Mutating a minibinder against an Agreia endonuclease domain-containing protein

The target is an endonuclease domain-containing protein from Agreia: MIDALIDAVQCQPEEYSVVVIDSALNKGLVTLRQLEAAFERLPRRYTRALGRADGRSQSGTETLVRLRLRALGIRVSLQVRVSGVGYVDLIVGDRFVLECDSRRFHTGHERYHGDRLRDRELIRLGYLPMRLTYEMIMFDWPETLETILSRVRRREHLWPRRSKTGKTAARRTKTRDEDGSS

The starting binder is: MNLPRRVYRQKKELAEIYEDPDFESSPDLRRRFDEAFERLRRSLAEEGIHIRSLAHLKLLFPDFFPN

Computed backbone of the complex, before any changes:
């Protein structure tokens, strides 16, 4: 099983090697410890891919968005719990929420309405939500990326006067990233 | 790296065959799955992505092949 996973990881471009690792961790097929041991003797490329992996990503599209934004030096947090909303897929900076539409393939009208209610609640709490469809990520990434970057260049992804709004940022950091990010 | 629209359509086609309630009991659906899988495998190989099995496909595209 671990050998089959290593084979899958080695047969892909680096982004998709990370997608495979994330998927295996998320599905509970392996632990990070097992992968660290198994990758110890592999070329440095795969240790680097392992270092970029995070099993909290719920989909391949989440992984790709995370990797691409981080490669540009943008701070991205995963699976952050927002009180009153639940877990959001990605936060760029402090408040720019990206929801990667992996749920598009789970049919149901309740999902459509629920997504709009989540967006309304996020907006009420001062977040900036943006839904990324599979098509936006996979077929229209340059335009999607430019939209994200335009917000980042305007610093709209950050809380205004961070010291005065730190309680919101502190609540955001309680759920996933405990290594000192605020 | 973005994958082309033909890969998206091929993944969707394959997922629809796989999700058919008769998939396990229909040799015709299994045959069509195998043919669709091979087409997807070739298209992915052109993009530098190599799959050998359904297990690889599930890891690469969990959105299309969830548990």
């Amino acid at each position: 099983m671990i050998d089959a996973l290593i084979d899958a990881v080695q047969c892909q471009p680096e982004e998709y090697s990370v997608v495979v690792i994330d998927s295996a961790l998320n599905k509970g097929l392996v632990t990070l410890r097992q992968l660290e041991a198994a990758f110890e003797r592999l070329p440095r490329r795969y240790t680097r891919a392992l270092g970029r992996a995070d099993g909290r990503s719920q989909s391949g599209t989440e992984t790709l968005v995370r990797l691409r934004l981080r490669a540009l030096g943008i701070r991205v947090s995963l699976q952050v719990r927002v009180s009153g909303v639940g877990y959001v897929d990605l936060i760029v900076g402090d408040r720019f929420v990206l929801e990667c539409d992996s749920r598009r393939f789970h049919t149901g009208h309740e999902r459509y309405h629920g997504d709009r209610l989540r967006d309304r609640e996020l907006i009420r709490l001062g977040y900036l939500p943006m839904r990324l469809t599979y098509e936006m990520i996979m077929f229209d990434w340059p335009e999607t990326l430019e939209t994200i970057l335009s917000r980042v260049r305007r610093r709209e992804h950050l809380w205004p006067r961070r010291s005065k709004t730190g309680k919101t940022a502190a609540r955001r950091t309680k759920t996933r990233d405990e290594d000192g990010s605020s | 790296m973005n994958l082309p629209r033909r890969v998206y359509r091929q993944k969707k086609e394959l997922a629809e065959i796989y999700e058919d309630p008769d998939f396990e009991s229909s040799p015709d659906l299994r045959r069509r799955f195998d043919e669709a899988f091979e087409r997807l495998r070739r298209s992915l190989a052109e993009e530098g992505i190599h799959i050998r099995s359904l297990a690889h496909l599930k890891l690469l595209f969990p959105d299309f092949f969830p548990n």

All structures and effects on binding here come from prediction, not from laboratory tests.

1. Binder loop residue I49 rests against target P13 and Y16, while binder P62 and D63 meet target S59, and D63 also S102. Relative to the parent (the best design so far), is I49L with P62L and D63W predicted to be favourable or unfavourable for binding? Strongly unfavourable. The mutant has no reliable placement on the target. Tryptophan may be too bulky beside the small serines, but the three effects cannot be separated.

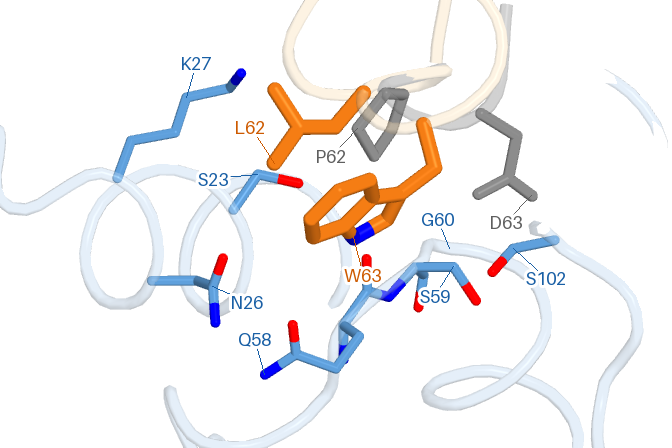
D63W and P62L are overlaid on the parent's pose near target S23, S59 and S102, with old side chains gray, new ones orange and target residues blue. Only one of the repeated predictions is pictured each time, with dashes for its possible hydrogen bonds; only those that persist from model to model count as bonds in the text.

2. R5, in the binder's first helix, leans on target F139, and binder F65 grazes target K27. Do R5K and F65Y reduce the predicted affinity? Yes, they reduce it. K5 hardly reaches F139, Y65 finds no lasting partner, and binder F64 leaves target Y134. Arginine's flat end may suit an aromatic ring better than lysine's tip, though F65Y could also be responsible.

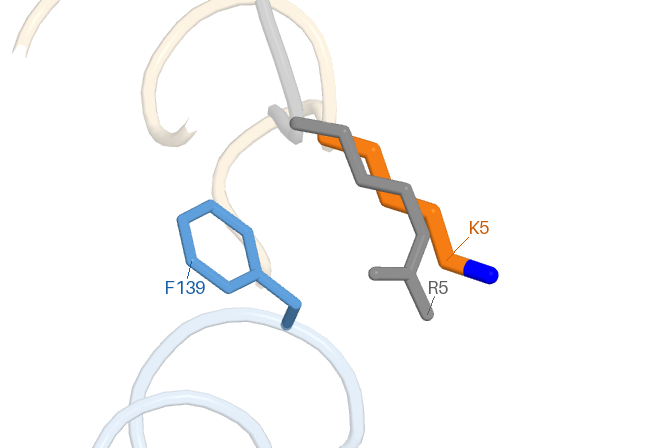
R5K is shown beside target F139.

3. Binder loop residue F64 lies against target Y134. Does F64K strengthen or weaken the modelled complex? It weakens it. Lysine still touches Y134 and binder D63 gains a hydrogen bond to the target G60 backbone, but binder L3 loses target Y16. In this parent, a flexible chain may replace the ring poorly.

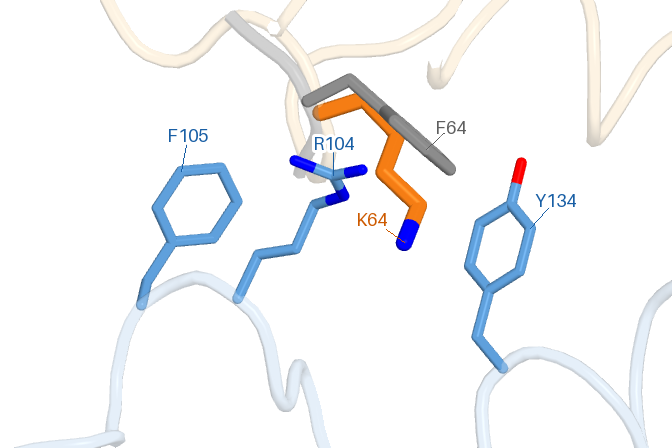
F64K is shown with target R104, F105 and Y134.

4. The binder's terminal M1 touches target P13 and Y16, and its backbone hydrogen-bonds to target E15, Y16 and R68. Does M1Y improve complementarity at the interface? No, predicted binding worsens. Tyrosine only brushes the target, those hydrogen bonds disappear, and binder L3 slips off Y16. The terminus seems to seat less well with this side chain.

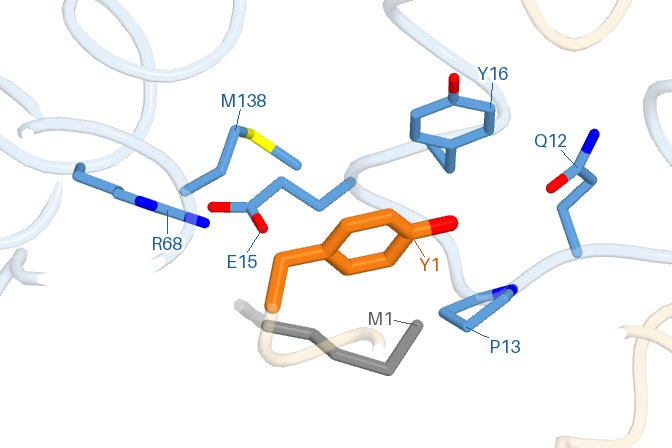
M1Y is shown near target P13, E15, Y16 and R68.

5. Binder I49 covers target P13 and Y16. Its loop neighbour H50 touches target C11 and hydrogen-bonds through its backbone to target Q12, while binder N67 has no stable contact. State whether I49A with H50A and N67D is expected to be favourable or unfavourable for binding. Very unfavourable. No dependable complex emerges. Shortening two adjacent contact residues probably removes needed packing, although no mutation is tested alone.

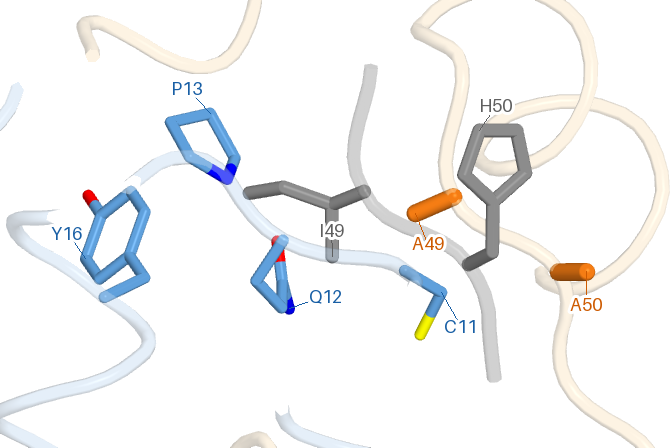
I49A and H50A are shown with target C11, Q12, P13 and Y16.

6. P62, in the binder's last loop, touches target S59. Does P62Y reduce the computed affinity? No, it stays about the same, and the parent is kept. Tyrosine reaches target S23, N26, K27 and Q58 and hydrogen-bonds to S57 and S59. Losing proline's rigidity, or stripping water from polar groups, may offset the added contacts.

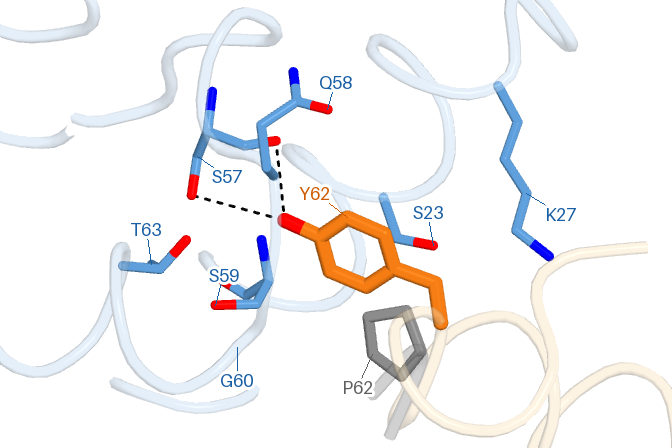
P62Y is shown among target S23, K27, S57, Q58 and S59.

7. L60, in the binder's third helix, sits against target Q12, Y16 and V20. Does L60V strengthen or weaken the predicted complex? It strengthens it, and this mutant becomes the parent. Valine keeps the same partners. Elsewhere, binder M1 and L3 give up packing against target Y16, while binder N2 gains hydrogen bonds to the backbone of target D140 and W141. The shorter hydrophobic side chain may let the binder settle differently.

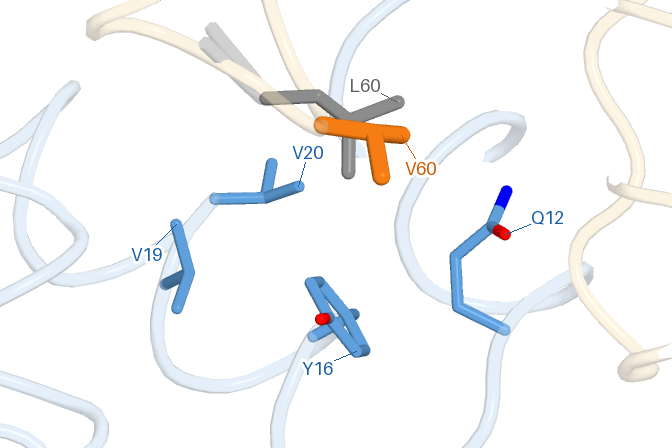
L60V is shown against target Q12, Y16, V19 and V20.

8. Binder N2 now touches target F139 and P142 besides bonding to the D140 and W141 backbone, and binder H50 still meets target C11 and Q12. Do N2E and H50P improve complementarity? No, predicted binding is far worse, with no trustworthy pose. Glutamate cannot donate hydrogen bonds as asparagine does, and proline lacks a backbone NH, so either could break an anchor.

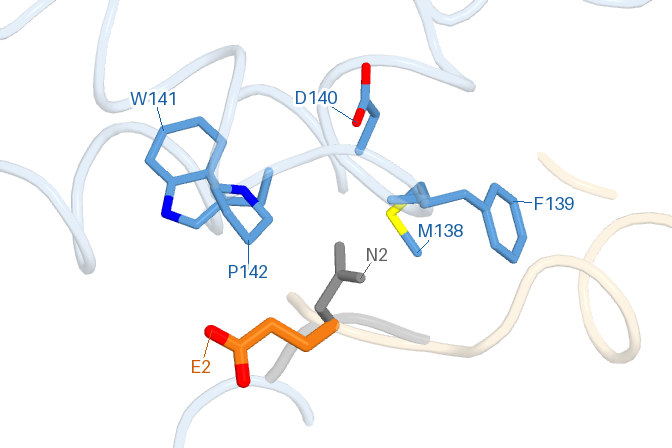
N2E is overlaid on the parent's pose beside target F139, D140, W141 and P142.

9. K11, in the binder's first helix, hydrogen-bonds to target Y134, and E47, in its second, skims target P13. Are K11Q and E47A predicted to be favourable or unfavourable for binding? Favourable, and both pass into the new parent. Q11 keeps the hydrogen bond and also nestles against Y134, as does binder Y8, while A47 remains peripheral. A neutral amide may suit this aromatic patch, but removing the glutamate could contribute too.

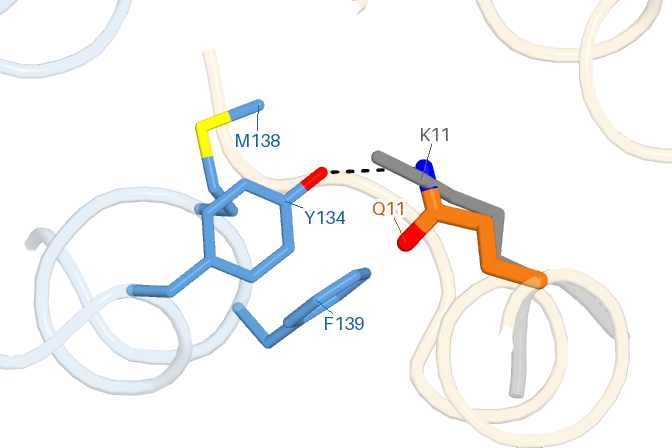
K11Q is shown with target Y134, M138 and F139.

10. Binder N2 bonds to the target D140 and W141 backbone, binder Q11 bonds to target Y134, and L59, in the binder's third helix, contacts target L5, A8 and V20. Do N2H, Q11R and L59A reduce the expected affinity? Yes, greatly. H2 and R11 stay in contact but lose the hydrogen bonds, and A59 scarcely reaches the hydrophobic patch. The salt bridge from binder E19 to target R104 also goes. Any of these losses could matter.

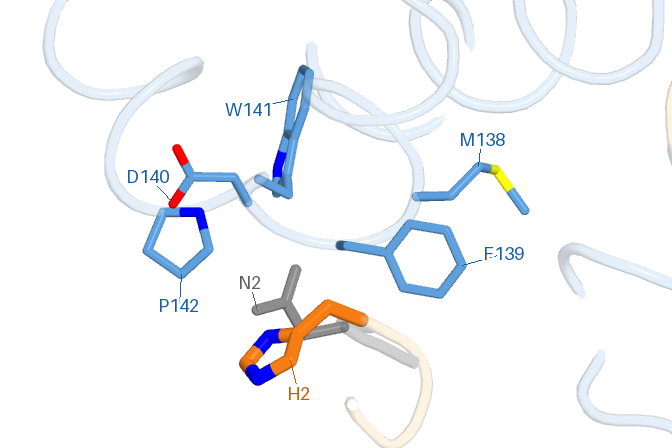
N2H is shown beside target F139, D140, W141 and P142.

11. H56, in the binder's third helix, hydrogen-bonds to target D7 and touches A8. Binder D63 lies by target S59 and S102 and bonds to the G60 and T61 backbone. Do H56F and D63T strengthen or weaken the modelled complex? They weaken it. F56 retains only A8, and T63 shifts toward target R103, R104 and Y134. Both positions lose their hydrogen bonds, and binder R52 loses its salt bridge to D7, suggesting that the new packing does not repay the polar losses.

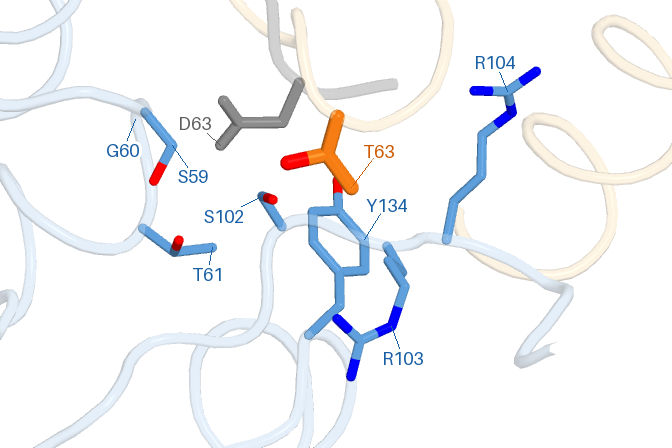
D63T is shown among target G60, T61, S102, R103, R104 and Y134.

12. The binder's M1 backbone bonds to target R68. In the binder's last loop, F61 touches target Y16 and M138, and P62 touches target V19 and S23. Do M1W, F61Y and P62L improve complementarity? No, computed binding worsens sharply, and the binder cannot be placed with any certainty. An added hydroxyl at a hydrophobic contact or an oversized terminal ring might be responsible. P62L also appears in mutant 1, but never alone.

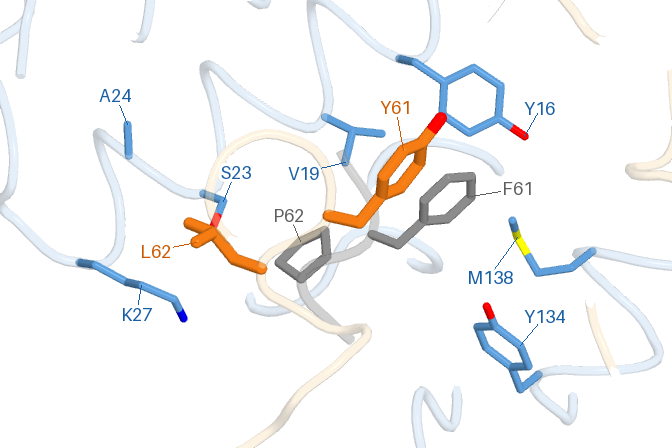
P62L and F61Y are shown near target Y16, V19, S23 and M138.

13. Binder M1 bonds through its backbone to target R68, K58 in the binder's third helix has no persistent contact, and binder F64 lies against target R104 and Y134, with a backbone bond to R104. State whether M1F with K58H and F64K is predicted to be favourable or unfavourable. Favourable, and all three enter the parent. F1 fits against target E15, R68 and W141, while H58 stays clear of the target. K64 bonds to the target R103 backbone and touches F105 and Y134, and binder Y8, Q11 and K12 also gather around F105, which may explain the gain. Since F64K alone hurt an earlier parent, its effect may depend on context, or the other mutations may outweigh it.

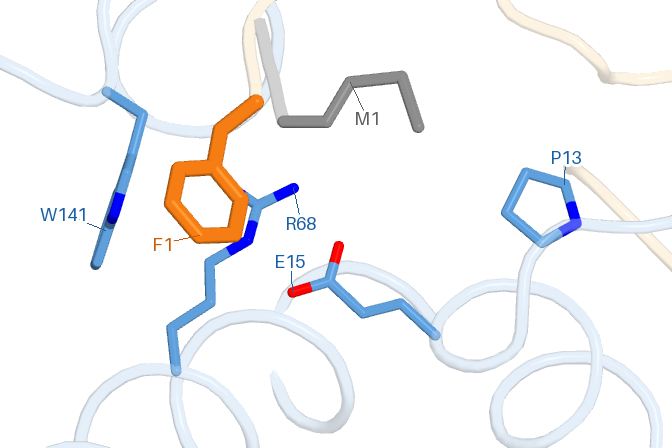
M1F is shown with target P13, E15, R68 and W141.

14. Binder Q11 touches target F105 and hydrogen-bonds to Y134, while binder A47 just grazes target P13. Do Q11F and A47E reduce the predicted affinity? Yes, they reduce it. F11 meets target Y134 and F139 but cannot form the hydrogen bond, and binder Y8 loses F105 and Y134. The ring may crowd this cluster. E47 remains marginal, though its restored charge cannot be excluded as a cause.

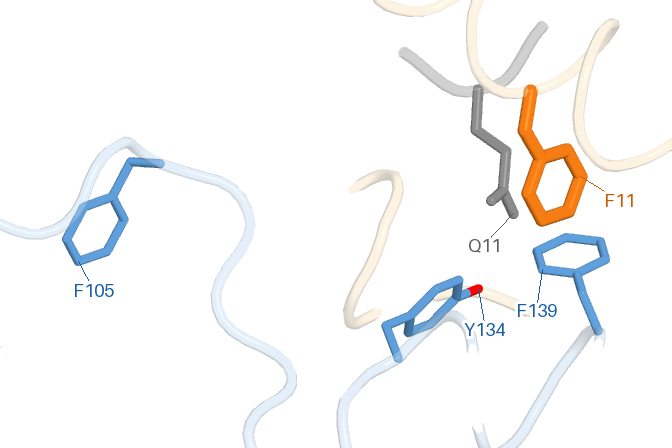
Q11F is shown among target F105, Y134 and F139.

15. Binder loop residue R52 forms a salt bridge with target D7 and touches C11. Does R52H strengthen or weaken the modelled complex? It does neither appreciably, so the parent stays. Histidine loses the salt bridge and only brushes C11, suggesting that this charge pair contributes little.

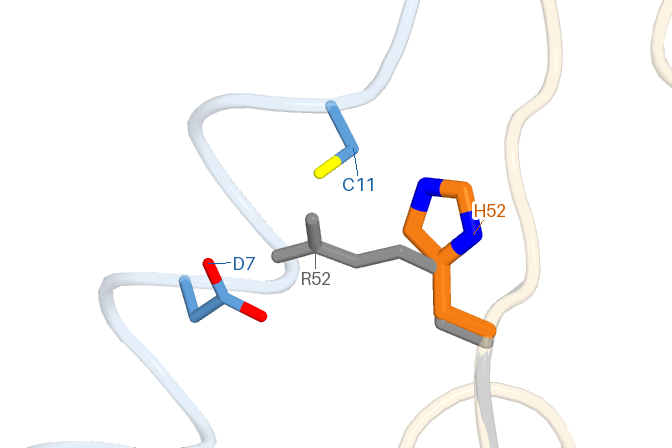
R52H is shown near target D7 and C11.

The best design overall is mutant 13, which carries M1F, K11Q, E47A, K58H, L60V and F64K and is predicted to bind far better than the start: FNLPRRVYRQQKELAEIYEDPDFESSPDLRRRFDEAFERLRRSLAEAGIHIRSLAHLHLVFPDKFPN

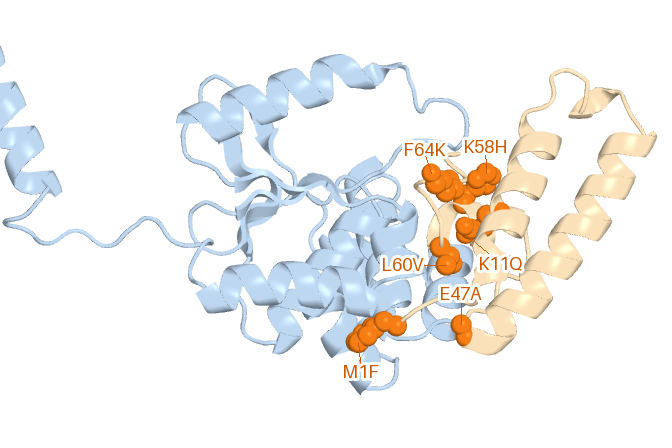
The final complex is shown with the target pale blue, the binder pale orange and side chains that differ from the start as orange spheres.

The predictions favour hydrophobic binder residues against the target's early helices: I49 at P13 and Y16, L59 at L5 and V20, and F61 at Y16 and M138. At binder position 60, valine does better than leucine, the only gain traced to a single mutation. Around target F105, Y134 and F139, they favour binder R5, Y8 and a hydrogen-bonding Q11, with K64 fitting in the final context. Binder F1 lies against target R68 and W141.

The favoured polar anchors are binder N2 to the target backbone at F139 through W141, H50 to target Q12, H56 to target D7, and D63 to the backbone of target G60 and T61, though these side chains were changed only in combinations. Binder positions 52 and 62 tolerate histidine and tyrosine respectively. The predictions argue against tyrosine at position 1, trimming hydrophobic contacts to alanine, and trading the hydrogen bonds at positions 2, 11, 56 and 63 for packing alone.